# Reading a nanobody's interface with ribosomal protein uL29

The starting design is a nanobody with no reliably predicted position on its target, the large ribosomal subunit protein uL29 from Clostridia.

Target sequence: MKAKDYNAKLAKMTLDELKKEENELKAQLFKLRFQQATTAMENPTQLKFVKRDIARVKTAIKKLEIAQQAENA

Starting nanobody: EVQLVESGGGLVQPGGSLRLSCAASGFPFFLYSMGWFRQAPGQEREFVALINRIGDSTDYSDSAKGRFTISRDNAKNTVYLQMNSLKPEDTGVYFCAATGLFVSRFRPEDADYWGQGTQVTVSS

Structure prediction before any mutation:
């Protein structure tokens, strides 16, 4: 999966859709951490990908919020 | 290269069961929600079932509820559809689909990747 492709899809999403994407990724991160703590299984690559995508979604949310504020100025 | 390869289709009598499999490769499967769609001749693709990235939330069409079960095995990069109590109206080509975004409702336009389809025929 390429960052360019994921970011392009995020750029087409509304703020509500982006917040739902963030919440799903956070839930996935929580489950991965819980599995790691309870089963002694380590998923460092999966954790890294999920954390990376959370950061991308947060950036997309901030870009929309800034654009909306500039539009109102 | 991204591939979704369906298998397990066939001819069954009404009331019978089939288990479809979809083997995925070429993308980080655990980041994708997965779904099944079906298409009868002359009709549009119809949503059947959806399972989220971690496998703890599923959704079904009204026609599939109570008869079909979607599941996934992230260690094997595979998603399944167990179809029980099959009816002639379940006849069609069944497609596996993947989306890299959260969806509460999986529409065909949300799919990033599609499989080739496997034929399911329910006839006496």
């Amino acid at each position: 999966m390429k960052a360019k492709d994921y970011n392009a899809k995020l750029a087409k999403m509304t703020l509500d859709e982006l917040k739902k994407e963030e919440n799903e990724l956070k839930a996935q991160l929580f489950k991965l951490r819980f599995q790691q703590a309870t089963t002694a299984m380590e998923n460092p690559t999966q954790l890294k990908f999920v954390k990376r995508d959370i950061a991308r979604v947060k950036t997309a949310i901030k870009k929309l919020e800034i654009a909306q504020q500039a539009e109102n100025a | 290269e991204v591939q979704l390869v369906e298998s397990g289709g066939g001819l069954v009598q009404p009331g019978g069961s089939l288990r479809l499999s979809c083997a995925a490769s070429g993308f980080p499967f655990f980041l994708y929600s997965m779904g099944w769609f079906r298409q009868a001749p002359g009709q549009e693709r119809e949503f059947v079932a959806l399972i989220n990235r971690i496998g703890d939330s599923t959704d079904y069409s009204d026609s599939a509820k109570g008869r079909f079960t979607i599941s996934r095995d992230n260690a094997k990069n595979t998603v399944y559809l167990q179809m029980n109590s099959l009816k002639p109206e379940d006849t069609g080509v069944y497609f596996c689909a993947a989306t890299g975004l959260f969806v509460s409702r999986f529409r065909p336009e949300d799919a990033d990747y599609w499989g080739q389809g496997t034929q399911v025929t329910v006839s006496s």

Every structure and binding outcome here is a prediction, with no measured affinity behind it. Residues are numbered sequentially along each chain, not by an antibody scheme. Each design mutates the incumbent, the best design so far, within its binding loops CDR1, CDR2 and CDR3.

## Side chains across the binding loops

What happens when R53H in CDR2 and F102V in CDR3 shrink two large side chains?

Result: Computed binding goes down. Histidine gives up most of arginine's positive charge and valine removes an aromatic ring, but neither this design nor the start docks reliably, so contacts cannot explain the loss.

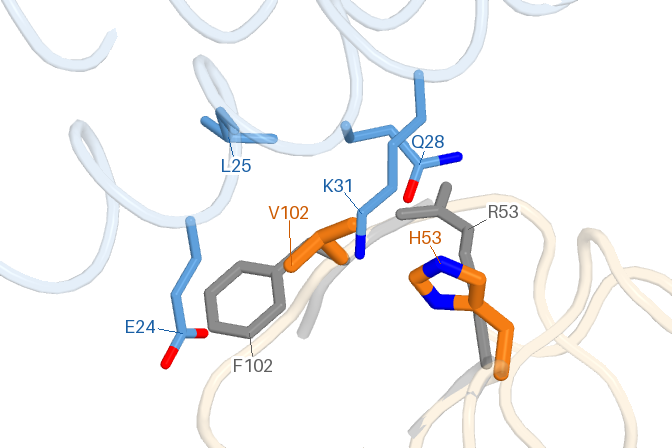
F102V and R53H near target Glu24, Leu25, Gln28 and Lys31, with the old binder laid onto the new pose, old side chains gray, new ones orange and target residues blue. Here and below, any dashes link polar atoms that lie close in one sampled model; a bond that most other predictions lack is treated as absent in the text.

How about I54L, which rearranges a hydrophobic side chain in CDR2, with the polar F102N?

Result: Predicted binding is about the same, and the pose stays uncertain. In this pairing, losing the ring has no evident cost.

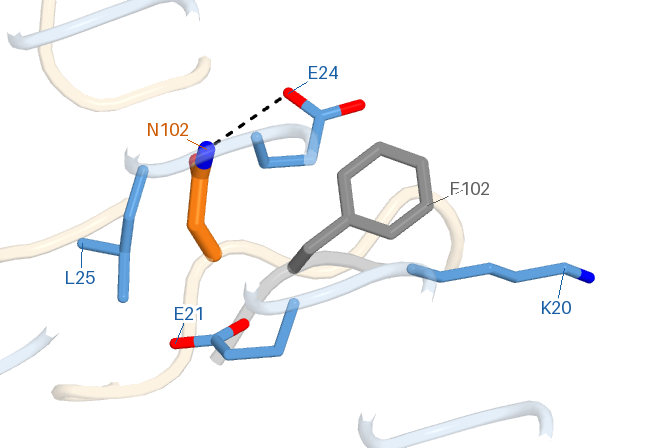
F102N beside target Lys20, Glu21, Glu24 and Leu25.

Does P28S, which frees the CDR1 backbone from proline's ring, make a difference?

Result: Computed binding hardly moves. Serine adds flexibility and a hydroxyl, yet the nanobody still has no settled position.

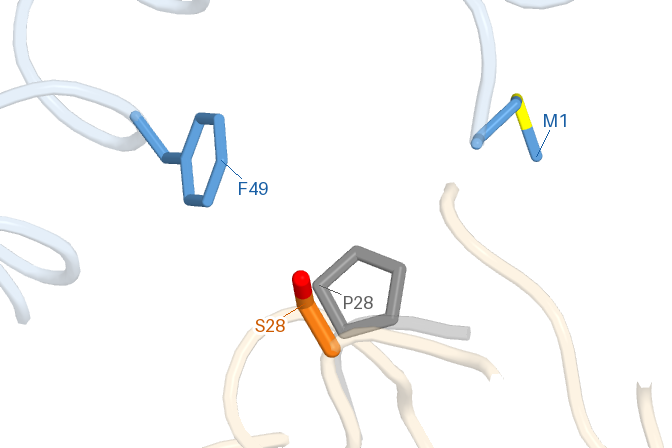
P28S with target Met1 and Phe49.

What if R53H is paired with F102L?

Result: This is a predicted loss. Leucine preserves more of phenylalanine's bulk than valine does, but there are again no dependable contacts to interpret.

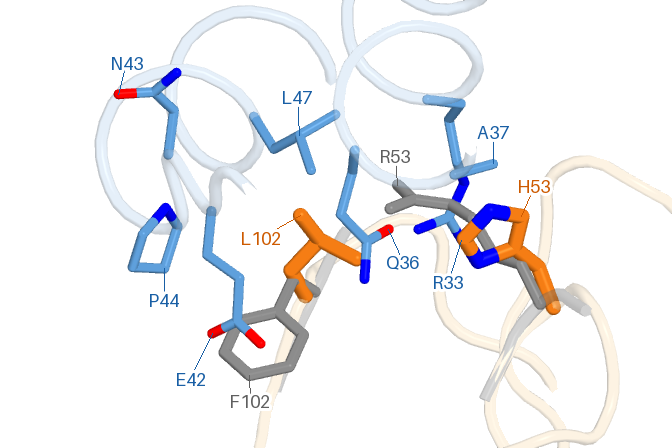
F102L and R53H, the old binder overlaid on the new pose, near target Arg33, Gln36, Glu42 and Leu47.

And if R53H comes with F30Y, adding a hydroxyl in CDR1?

Result: Computed binding falls, with the pose unresolved. Every design containing His53 has lost ground, which casts suspicion on that mutation without isolating it.

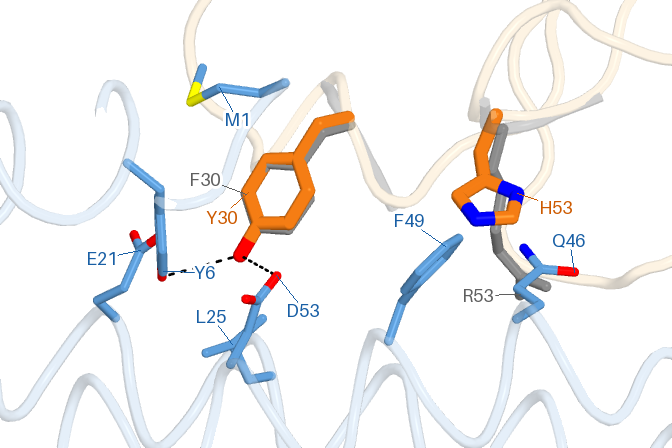
F30Y and R53H, the old binder overlaid on the new pose, near target Glu21, Leu25, Gln46 and Phe49.

What follows from making position 53 hydrophobic with R53L while reversing a CDR3 charge with D112K?

Result: A predicted loss follows, still without a trustworthy pose. A positive charge at binder position 53 may matter, although D112K could also be responsible. The start remains the incumbent.

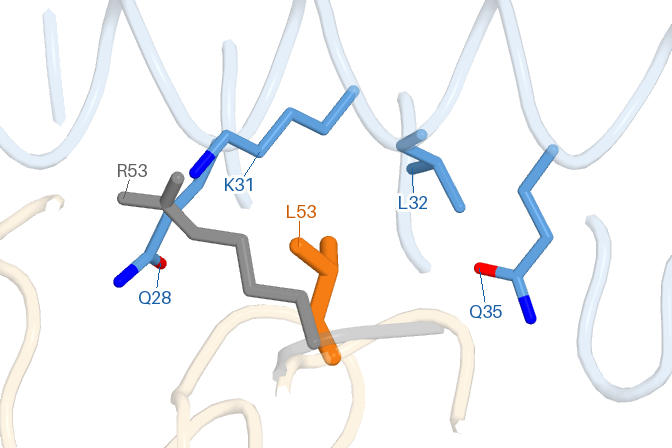
R53L, the old binder overlaid on the new pose, near target Gln28, Lys31, Leu32 and Gln35.

## CDR1 and the middle of CDR3

What do L31M in CDR1 and F102Y in CDR3 do together?

Result: Computed binding goes up, and this design becomes the incumbent. A defined pose now appears. Binder Met31 rests against target Phe49, Val50 and Asp53, while binder Tyr102 lies along target Lys20 and Glu21, making a backbone hydrogen bond with the latter. Flexible methionine plausibly suits the largely hydrophobic patch, and tyrosine the charged helix surface, but neither can take sole credit.

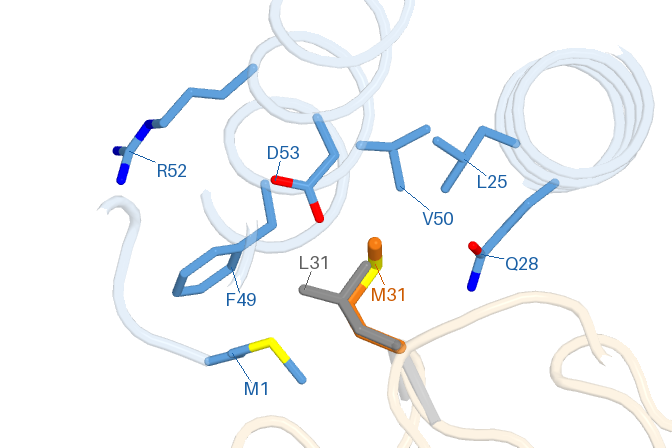
L31M among target residues including Phe49, Val50 and Asp53.

How much can it matter to trim one carbon from CDR3 with L101V?

Result: The predicted gain is large, and Val101 is carried forward. It touches the same target residues as leucine did: Tyr6, Lys9 and Met13. The additions come elsewhere, as binder Phe30 settles against target Gln28 and binder Asp110 gains a backbone hydrogen bond with target Lys9. The shorter side chain may let the whole nanobody seat more closely.

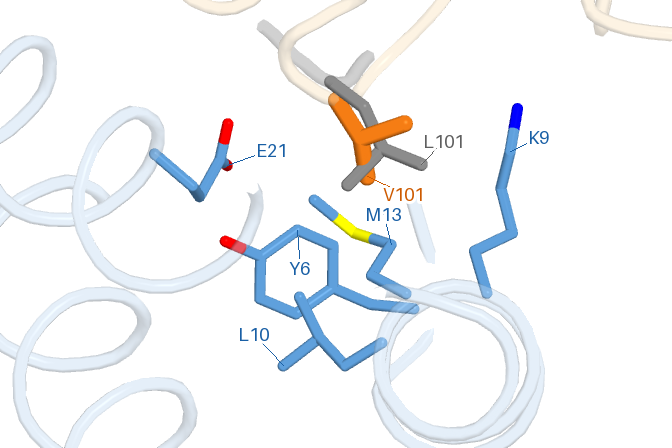
L101V with target Tyr6, Lys9, Leu10, Met13 and Glu21.

What if two aromatic residues are exchanged, through F30L and Y102E?

Result: Computed binding drops sharply, and the pose becomes unreliable. Binder Phe30 had lain against target Gln28, Gln46 and Phe49, a span leucine may fill poorly. Binder Glu102 would also bring negative charge near target Glu21. Either change could be responsible.

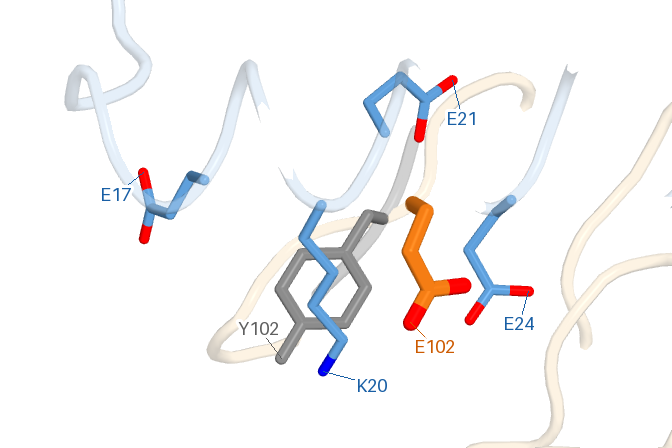
Y102E with target Glu17, Lys20, Glu21 and Glu24.

## Charged and polar positions in CDR2 and CDR3

Where does the charge reversal R53D lead when combined with Y102H?

Result: It leads to a large predicted loss and no dependable pose. Binder Arg53 had formed salt bridges with target Glu21 and Glu24 while leaning on Gln28. Aspartate would probably turn that attraction into repulsion, though the smaller ring at binder position 102 may contribute.

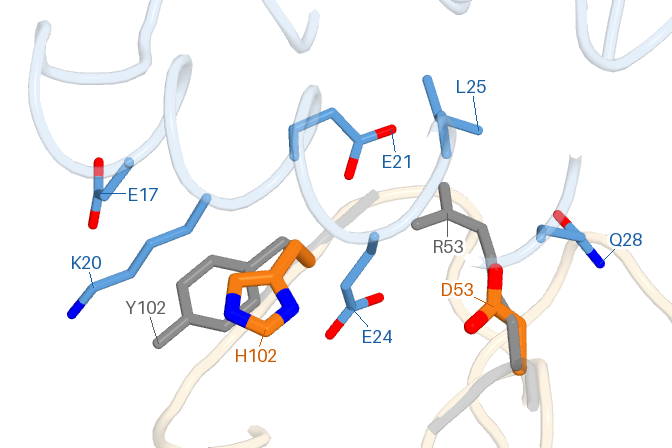
Y102H and R53D, overlaid on the earlier design's pose, near target Lys20, Glu21, Glu24 and Gln28.

What does D110Y, an aromatic ring in place of a CDR3 acid, bring?

Result: Computed binding goes down. The backbone hydrogen bond with target Lys9 survives, so the contacts do not explain the decline. Perhaps aspartate's charge helps at longer range.

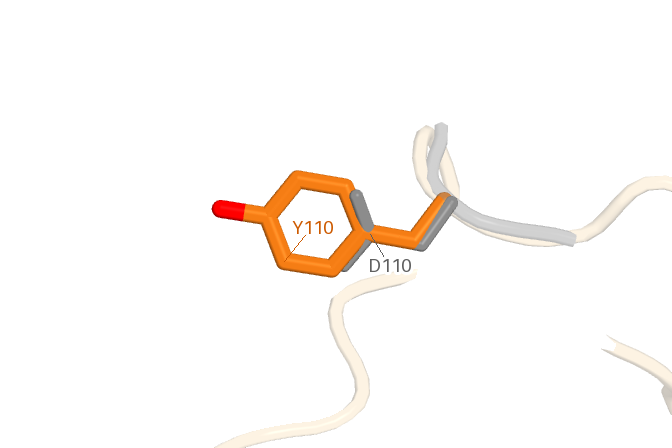
D110Y, with no target residue close enough to be drawn.

How does Y102Q fare, offering a neutral amide in place of the ring?

Result: Predicted binding holds about level, and the incumbent keeps Tyr102. Glutamine retains the backbone hydrogen bond and packing with target Glu21, but touches Glu24 in place of Lys20. Binder Asn52 and Arg53 gain contacts with target Glu24, and binder Val101 with target Glu21, while binder Phe30 loses its packing against target Gln28. The ring appears dispensable when neighbours can compensate.

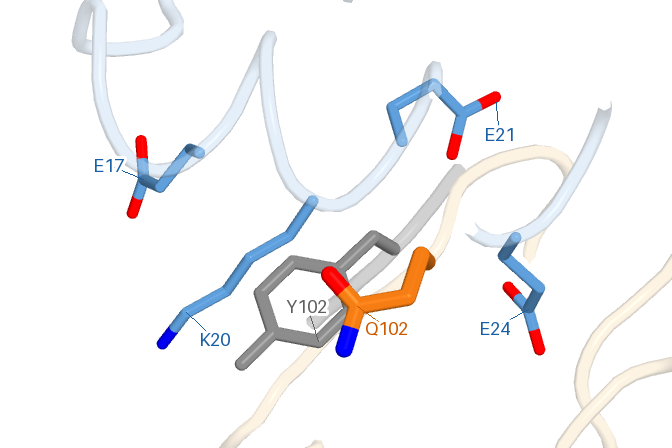
Y102Q with target Glu17, Lys20, Glu21 and Glu24.

## The start of CDR3 and the neighbouring loops

What happens when G100Y puts a large side chain where CDR3 had none?

Result: The design shows a predicted loss. Glycine only grazed the target, whereas tyrosine presses against target Met1, Tyr6 and Asp53 and hydrogen-bonds to the last. However, binder Tyr32 loses its packing with target Met1, and binder Asp110 its bond with target Lys9. The new contacts may be worth less than those they displace.

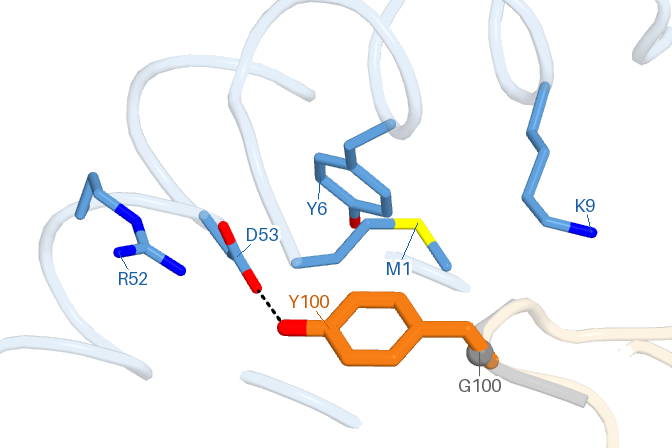
G100Y with target Met1, Tyr6, Lys9, Arg52 and Asp53.

Consider a longer side chain in CDR2, I54M, with a new acid in CDR3, T99D: which way does the prediction go?

Result: Computed binding declines. Binder Met54 keeps isoleucine's contacts with target Ala27 and Gln28 and also reaches Lys31. Salt bridges form from binder Asp99 to target Lys9, which threonine only brushed, and from binder Asp56 to target Lys31. Yet binder Tyr102 shifts its packing from target Lys20 and Glu21 to Glu24, and binder Phe30 stops packing against target Gln28. Salt bridges compete with water, and these may not repay the disturbance.

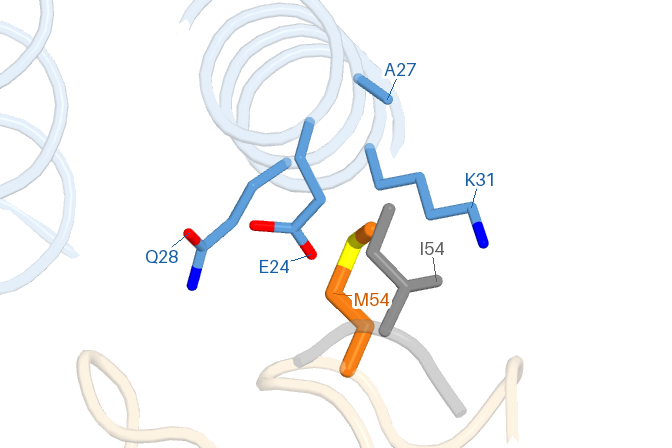
I54M with target Glu24, Ala27, Gln28 and Lys31.

What if F30T and Y32V give CDR1 small, branched side chains?

Result: The predicted loss is large. Binder Thr30 keeps the backbone hydrogen bond with target Gln28 and bonds to Gln46, but phenylalanine's packing is gone. Binder Val32 has no steady contact, where tyrosine had covered target Met1. Binder Met31 also leaves target Phe49, and binder Arg53 leaves target Gln28, suggesting that one or both rings support the surrounding interface.

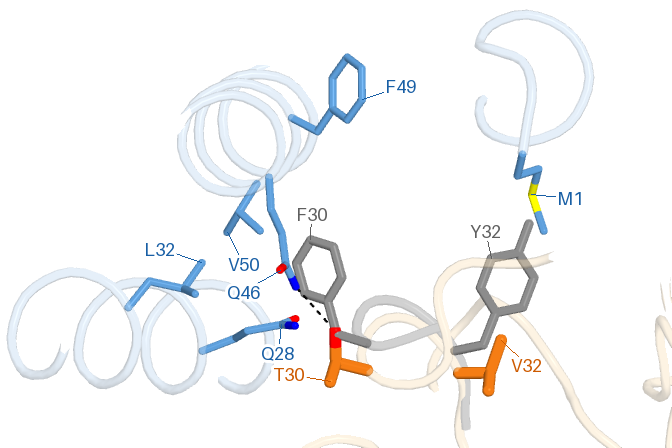
F30T and Y32V near target Met1, Gln28, Gln46 and Phe49.

## CDR2 and the flanks of the interface

How do the conservative CDR2 mutations R53K and I54V play out?

Result: They bring a predicted gain, and both enter the incumbent. Binder Lys53 keeps the salt bridges with target Glu21 and Glu24, lies against Glu24 and Leu25, and trades packing on Gln28 for a backbone hydrogen bond. Binder Val54 lets go of target Ala27, stays on Gln28 and adds a backbone hydrogen bond with Lys31. Together, the smaller side chains may bring the loop nearer the helix while preserving its charge.

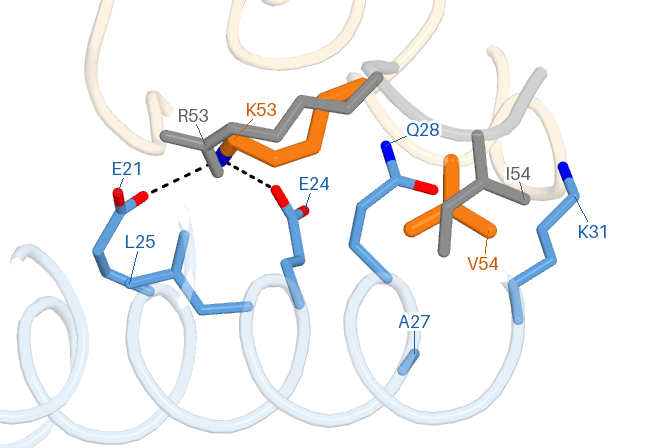
R53K and I54V with target Glu21, Glu24, Leu25, Ala27, Gln28 and Lys31.

What comes of P28A in CDR1 together with G100I in CDR3?

Result: Computed binding is essentially unchanged, so neither is kept. Alanine touches target Phe49 as proline did. Binder Ile100 gains packing against target Met1, Tyr6 and Lys9, but binder Tyr32 loses both its packing and its hydrogen bond with Met1. As with G100Y, bulk here seems to displace a neighbour, though this time the exchange roughly balances.

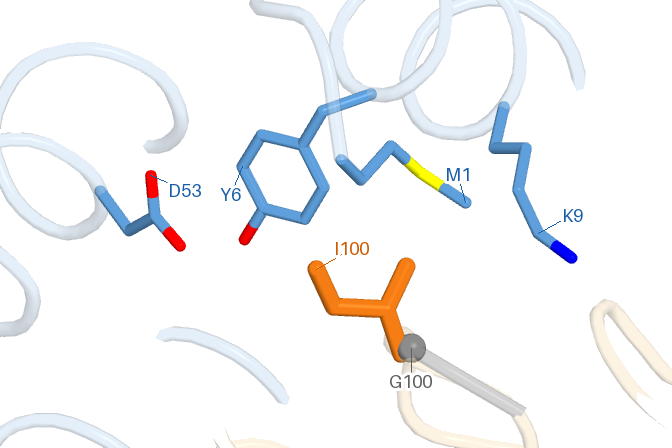
G100I with target Met1, Tyr6, Lys9 and Asp53.

What if N52K adds a positive charge to CDR2 while D112H removes a negative one from CDR3?

Result: Computed binding falls steeply, and no reliable pose remains. Binder Asn52 had rested on target Glu24, while binder Asp112 touched target Met1 and formed a salt bridge with Lys9. Histidine cannot replace that negative charge, and lysine may crowd CDR2, but the effects cannot be separated.

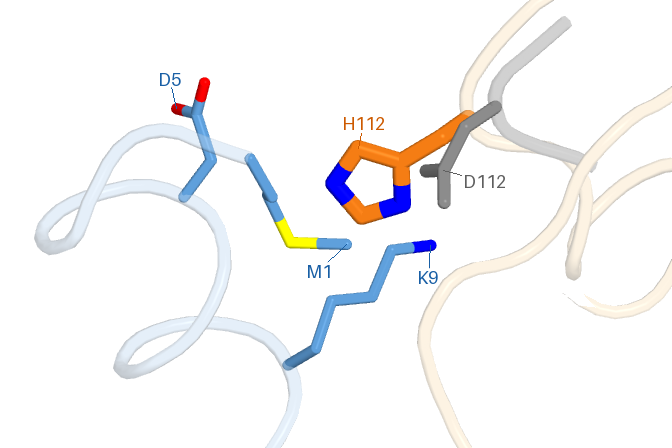
D112H with target Met1, Asp5 and Lys9.

## The whole interface

The best design is the one produced by R53K and I54V, which also carries L31M, F102Y and L101V. It shows a large predicted gain over the start and has a confidently modelled interface.

Final nanobody: EVQLVESGGGLVQPGGSLRLSCAASGFPFFMYSMGWFRQAPGQEREFVALINKVGDSTDYSDSAKGRFTISRDNAKNTVYLQMNSLKPEDTGVYFCAATGVYVSRFRPEDADYWGQGTQVTVSS

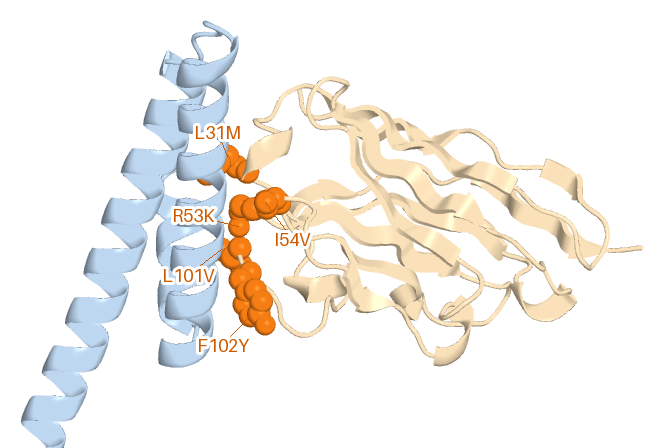
The final complex, with the target pale blue, the binder pale orange and side chains that differ from the start as orange spheres.

So what does this target want? In CDR1, the predictions favor aromatic Phe30 and flexible Met31 over target Phe49 and Val50, with binder Tyr32 on target Met1. In CDR2, they favor a positive residue at 53 facing target Glu21 and Glu24, best modelled as lysine flanked by compact Asn52 and Val54.

In CDR3, they favor a small hydrophobic Val101 against target Tyr6, Lys9 and Met13, the clearest gain from a single mutation. Binder position 102 accepts neutral, polar tyrosine or glutamine beside target Glu21, and aspartates are preferred at binder positions 110 and 112, near target Lys9.

The predictions argue against stripping the CDR1 rings or facing the target's glutamates with acids, although that evidence comes from paired mutations. They also give no reason to enlarge binder Gly100: an added contact has to be weighed against whatever it displaces.